Student: The target is the nitrate reductase formation protein NapD from Sutterella sp.

Target sequence: MFYSGILITSKPGLFAPAADAVAKLPGVEIHQRDEENLRFVAVIEADSIQQESDLFSKIRFLPEVADAALVVHRAEGEQAPAALS

Starting minibinder: MSEIKQQVLEIALKMLRNKEPGFETILEAQDDPESQLALYFYLVLASAAPLGPEAVKAEYERLKDRLRKNGVSESALEILEKEYQKALKEIEQ

Predicted structure:
Amino acid sequence: MFYSGILITSKPGLFAPAADAVAKLPGVEIHQRDEENLRFVAVIEADSIQQESDLFSKIRFLPEVADAALVVHRAEGEQAPAALS
Amino acid sequence: MSEIKQQVLEIALKMLRNKEPGFETILEAQDDPESQLALYFYLVLASAAPLGPEAVKAEYERLKDRLRKNGVSESALEILEKEYQKALKEIEQ
């Protein structure tokens, strides 16, 4: 199981639509919101790095989202893939 | 909630209070900073790959600019260049 902490910045005027669009994605949980700064935290939970990449891409390229930054990543179960290279 | 998920959440919530946290803050939260930096670059570049090589180049330039603004070491730039070349080779298939 892989977990990513994502810091999402919405476009001006689109904070609520951005949060709604992200909340619809399965495996993504929204946590702290900071509407004054147009940012919120989401956690991605995925079974594979490919699934993480797909979810991160969906978030990053939502029309309501100005930016998405992966700020922390951890793997549960200590199974680091051999594809480090 | 698992302990690892709770750790991820706590770190991300701390970063929310910083307007633009530096990559050093990301690296300090990890046990293997070079591998995590490479994975971070790969995830960002791979997310752009379906849009084609111009989109990947745009993300590469954006990441490079962020690294320079945060006073990054040459080793981090070398890692970014390596991941960029890998992403370009995957598109050219």

Tutor: Every structure and outcome here is a prediction, and none rests on measurement.

Student: What happens with L to A at binder position 9 and A to R at position 29?

Tutor: The design ranks worse. In the parent sequence, L9 in helix 1 lies against target H31 and V43, and the backbone of A29 in helix 2 hydrogen-bonds to target R74. The variant has no reliable placement, so lost packing and repulsion from R74 are only possibilities.

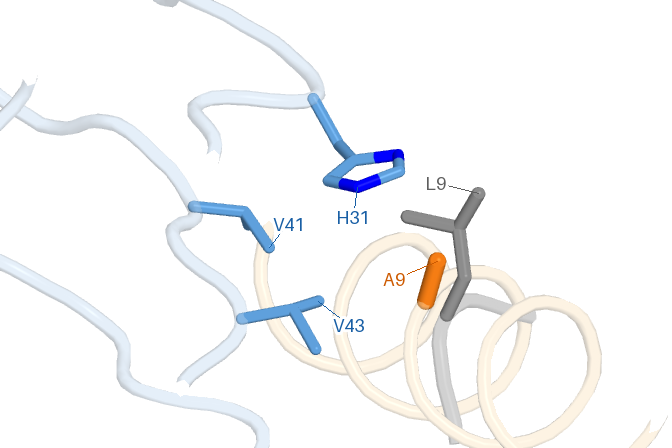
L to A at position 9 beside target H31, V41 and V43, with the old side chain gray, the new orange and target residues blue. The close-ups each come from a single predicted structure, whose polar contacts are dashed; the text follows the consensus of the predictions, so the two can differ.

Student: And V to T at position 8, with R to K at position 62?

Tutor: Computed binding goes down. Binder V8 nestles among target Y3, S4, V72 and R74, where a hydroxyl may be unwelcome. Binder R62, in helix 4, pairs with target D67. The new contacts are too uncertain to read.

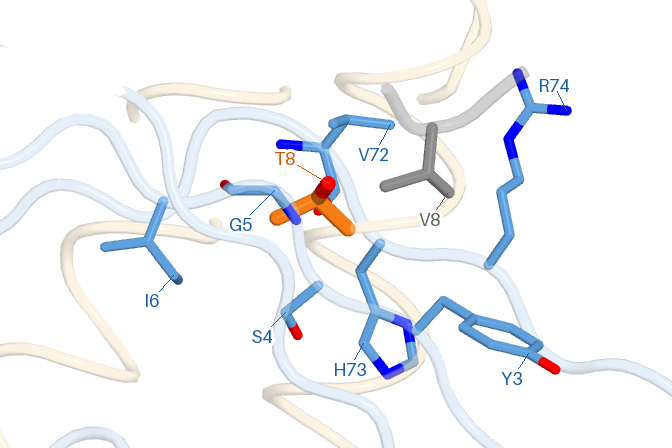
V to T at position 8, overlaid on the parent pose, near target Y3, S4, V72 and R74.

Student: What about I to Y at position 4, A to E at 29 and E to W at 59?

Tutor: That is a predicted loss, with no dependable pose. Binder I4 touches target Y3, R74 and E76, and tyrosine may crowd them. Tryptophan cannot keep binder E59's salt bridge to target R60.

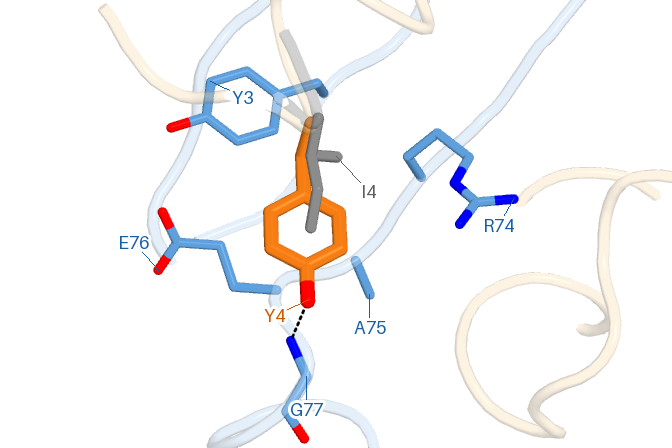
I to Y at position 4 near target Y3, R74 and E76.

Student: Suppose we take K to E at position 5 and L to F at 9?

Tutor: It ranks far worse. Binder K5 forms salt bridges with target E29 and E45, so reversing its charge probably brings repulsion. Phenylalanine could also be too bulky at 9, but the placement is uncertain.

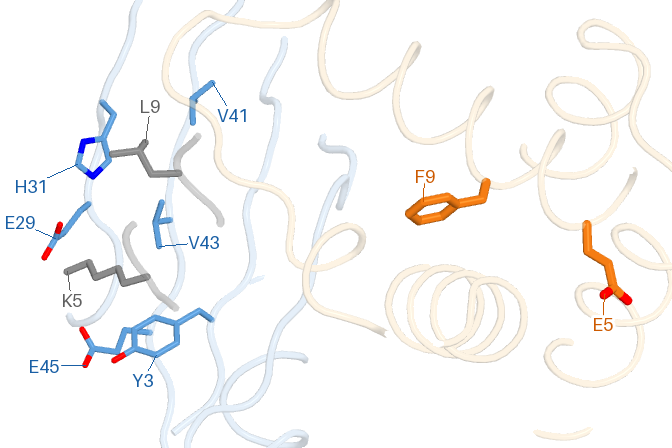
K to E at position 5 and L to F at 9, overlaid on the parent pose, near target E29, H31, V43 and E45.

Student: How about E to L at position 3, Q to N at 30 and L to P at 39?

Tutor: The modelled interface improves greatly, and this becomes the parent sequence. Binder Q30 only grazes the target from its loop, whereas the shorter N30 hydrogen-bonds to the backbone of target V71 and H73. In helix 3, P39 keeps target H73 but gives up I49, which binder L43 picks up. Position 3 makes no lasting contact either way. The new hydrogen bonds are a plausible cause, though no substitution is isolated.

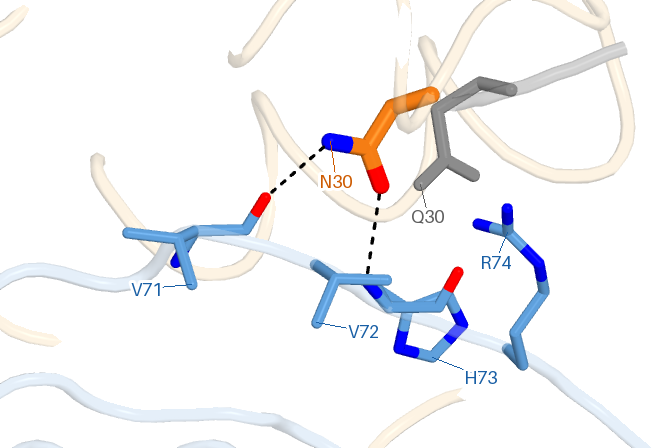
Q to N at position 30 beside target V71, V72, H73 and R74.

Student: What comes of M to E at position 15 and S to A at 35?

Tutor: Computed binding falls sharply. Binder E15 still touches target V71, but puts a charge against a nonpolar side chain, which is probably costly. Binder loop residue 35 loses its faint touch on target H73.

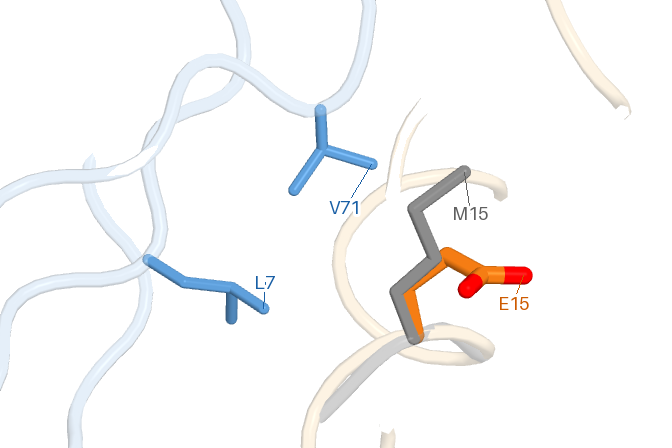
M to E at position 15 near target L7 and V71.

Student: And I to L at position 11 with L to W at 16?

Tutor: The design is predicted to bind much worse. Both lie in helix 1. Residue 11 keeps target V72, while W16 adds target D34 to leucine's L7, Q32, R39 and V41. However, binder N18 and K19 lose backbone hydrogen bonds to target R39, perhaps displaced by the large ring.

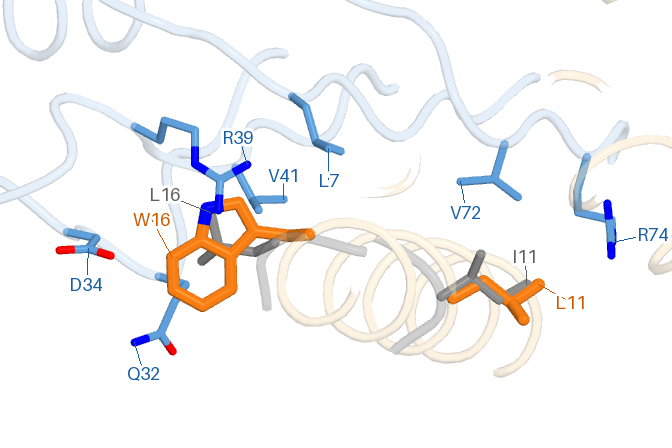
L to W at position 16 and I to L at 11 near target L7, Q32, D34, R39, V41 and V72.

Student: What about I to A at position 4 and L to F at 16?

Tutor: A large predicted gain makes this the new parent sequence. Binder F16 keeps leucine's partners, adds target D34 and F40, and makes a backbone hydrogen bond to R39. Binder A4 lets go of target R74 but retains Y3 and E76. Phenylalanine seems to fill this patch well, though alanine may share the credit.

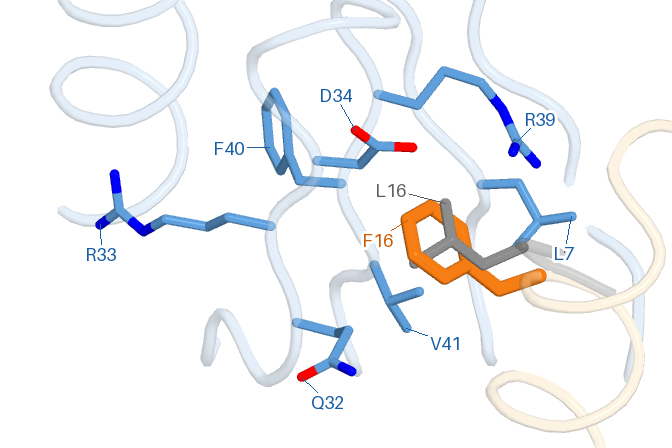
L to F at position 16 among target L7, Q32, D34, R39, F40 and V41.

Student: How does Y to N at position 40 fare with L to I at 43?

Tutor: The modelled interface deteriorates badly. In helix 3, N40 still meets target L70, with less nonpolar surface to offer, and I43 adds target F56. Elsewhere, binder Q7, K19 and N30 each lose a hydrogen bond, which may outweigh the new contacts.

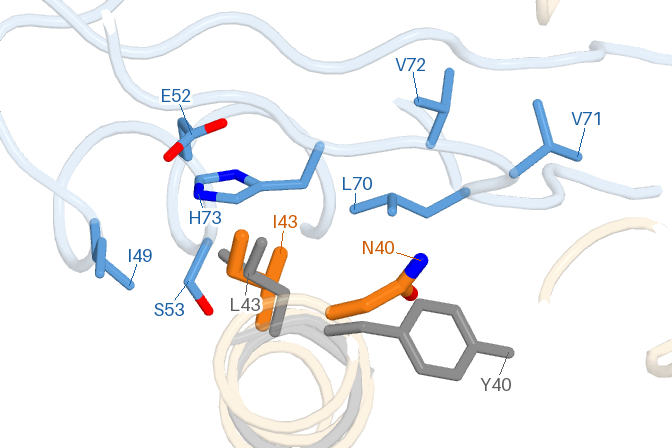
L to I at position 43 and Y to N at 40 near target I49, E52, S53, L70 and H73.

Student: And L to I at position 9, with Q to N at 36?

Tutor: It ranks worse. Binder I9 keeps target H31 but loses V43. In a binder loop, Q36 rests against target R74, which the shorter N36 hardly reaches. Both seem to sacrifice reach.

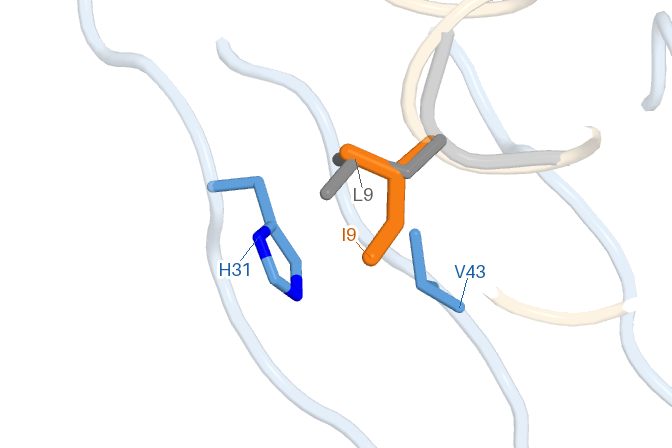
L to I at position 9 beside target H31 and V43.

Student: What follows from I to M at position 26 and P to N at 39?

Tutor: A large predicted loss. Binder M26, in helix 2, keeps target V71, and N39 gains target I49 and a hydrogen bond to H73. Binder K19 loses its bond to target R39, but the contacts hardly explain such a drop.

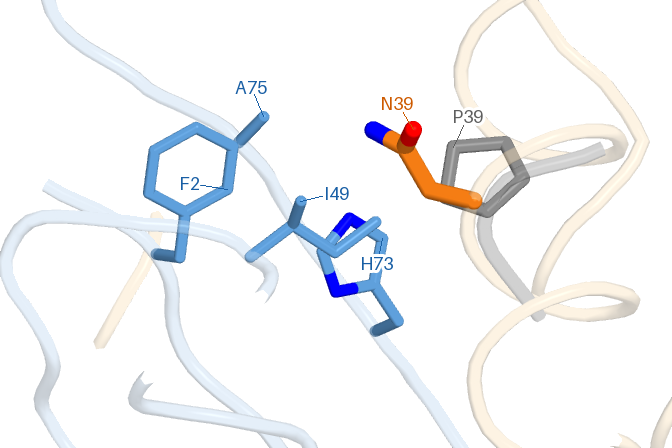
P to N at position 39 near target I49 and H73.

Student: Suppose we take L to A at position 43 and S to N at 47?

Tutor: Computed binding goes far down, and no trustworthy pose emerges. Binder L43 spans target I49, E52, S53, L70 and H73, so alanine would probably leave a gap. Binder S47 fits against target F56 and S57 and hydrogen-bonds to R60, where asparagine may be too large.

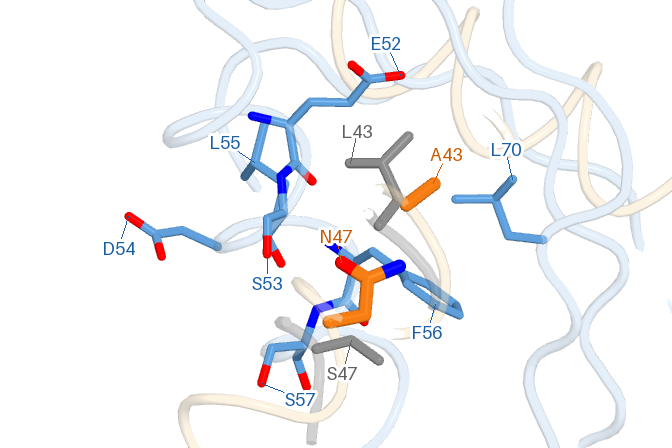
S to N at position 47 and L to A at 43, overlaid on the parent pose, near target S53, F56, S57 and L70.

Student: How about V to I at position 8, M to F at 15 and P to I at 21?

Tutor: That ranks far worse. Binder V8 is closely surrounded, M15 meets target V71, and loop residue P21 meets target L7. All three grow, so crowding is conceivable, but the variant cannot be placed with confidence.

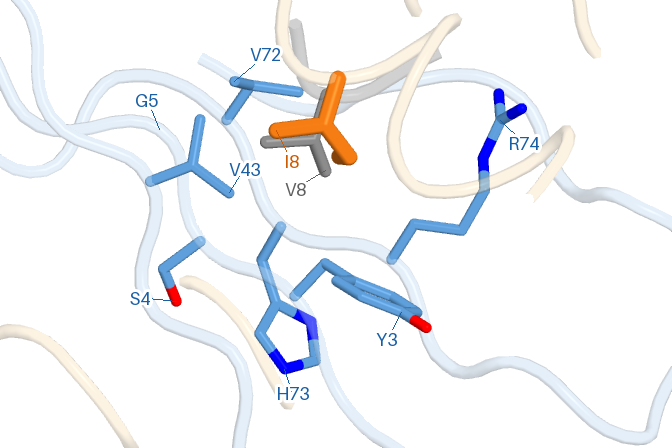
V to I at position 8 among target Y3, S4, V43, V72 and R74.

Student: And L to F at position 3, Q to M at 36 and A to L at 48?

Tutor: The modelled interface deteriorates. Binder F3 merely brushes target E76, and M36 keeps target R74. Binder L48, in helix 3, now presses on target R60, perhaps explaining why binder E59 loses its salt bridge there.

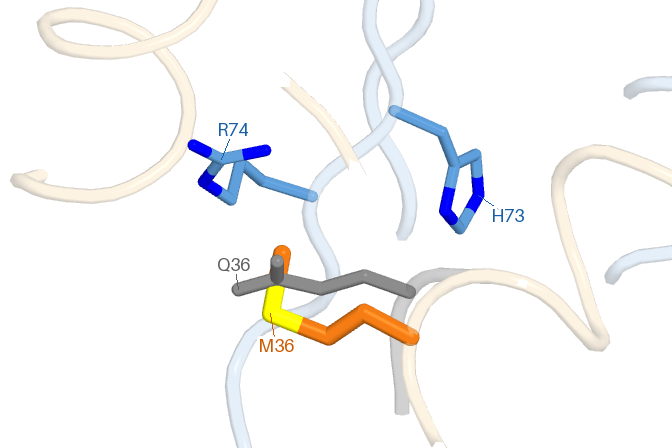
Q to M at position 36 beside target H73 and R74.

Student: What about F to V at position 16 and Q to L at 36?

Tutor: It is predicted to bind far worse. Binder V16 no longer packs against target Q32, D34, R39 or F40, probably being too small. Binder L36 leaves target R74, and N30 loses both hydrogen bonds.

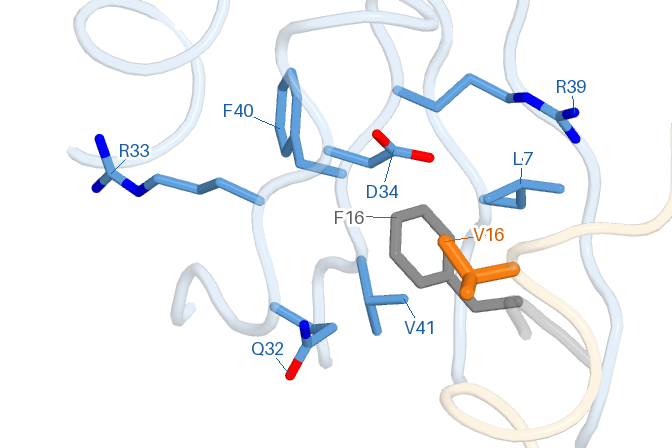
F to V at position 16 near target L7, Q32, R39 and V41.

Student: How does Q to D at position 7 do with F to M at 16?

Tutor: Computed binding goes down. In helix 1, D7 turns a hydrogen bond with target R74 into a salt bridge, while M16 keeps all of phenylalanine's partners except target D34. A flexible chain may fill the patch less well than a ring, but either substitution could be responsible.

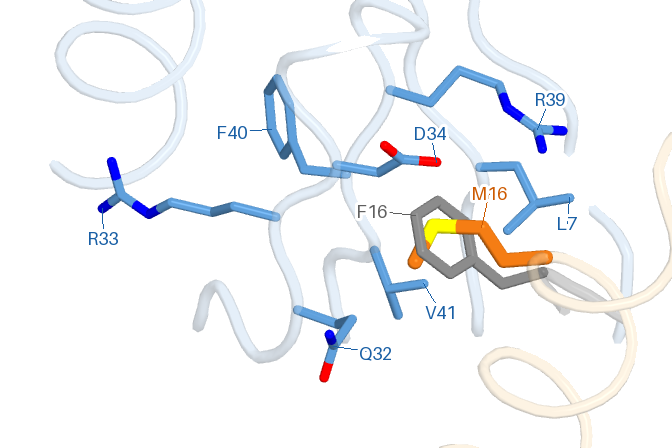
F to M at position 16 near target L7, Q32, D34, F40 and V41.

Student: And F to Q at position 16, with V to Q at 44?

Tutor: The predicted loss is large. Binder Q16 hydrogen-bonds to target Q32 and R39 but stops packing against D34, R39 and F40. In helix 3, residue 44 goes from skimming target F56 and R60 to touching L70. Polar bonds seem a poor replacement for the ring.

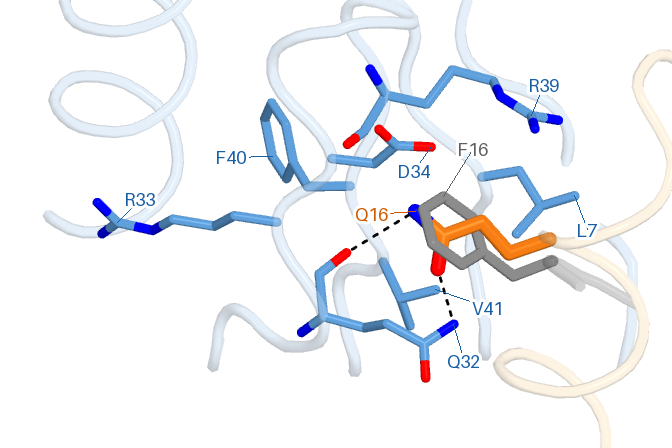
F to Q at position 16 near target L7, Q32, R39 and V41.

Student: Which design is best overall?

Tutor: The parent sequence from step 8, which ranks far better than the start and has a confidently modelled interface. It carries L3, A4, F16, N30 and P39.

Final sequence: MSLAKQQVLEIALKMFRNKEPGFETILEANDDPESQLAPYFYLVLASAAPLGPEAVKAEYERLKDRLRKNGVSESALEILEKEYQKALKEIEQ

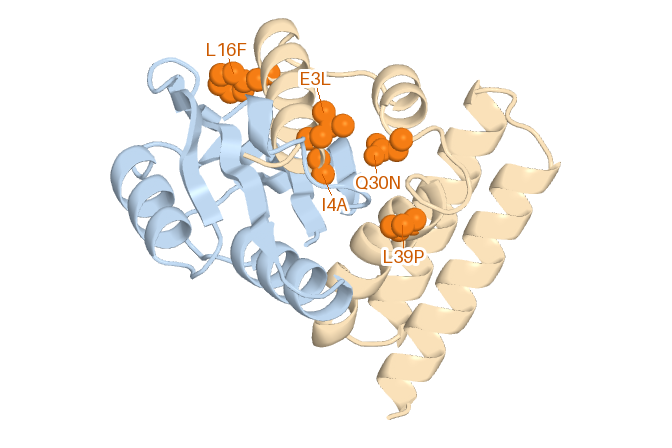
The final complex, with the target pale blue, the binder pale orange and side chains that differ from the start as orange spheres.

Student: So what does this target want from a binder?

Tutor: The predictions favor nonpolar packing from binder helix 1 onto the target's strands: valine at 8, leucine at 9, methionine at 15 and phenylalanine at 16. In helix 3, they favor tyrosine at 40 against target L70, leucine at 43 and a small serine at 47. The preferred polar partners are binder K5 for target E29, N30 for the backbone of target V71 and H73, Q7 and Q36 for target R74, and E59 for target R60.

They disfavor acids at binder positions 5 and 15, extra bulk at 8, a shortened 43, and small, polar or oversized residues at 16. Since substitutions always come in groups, each preference is an inference.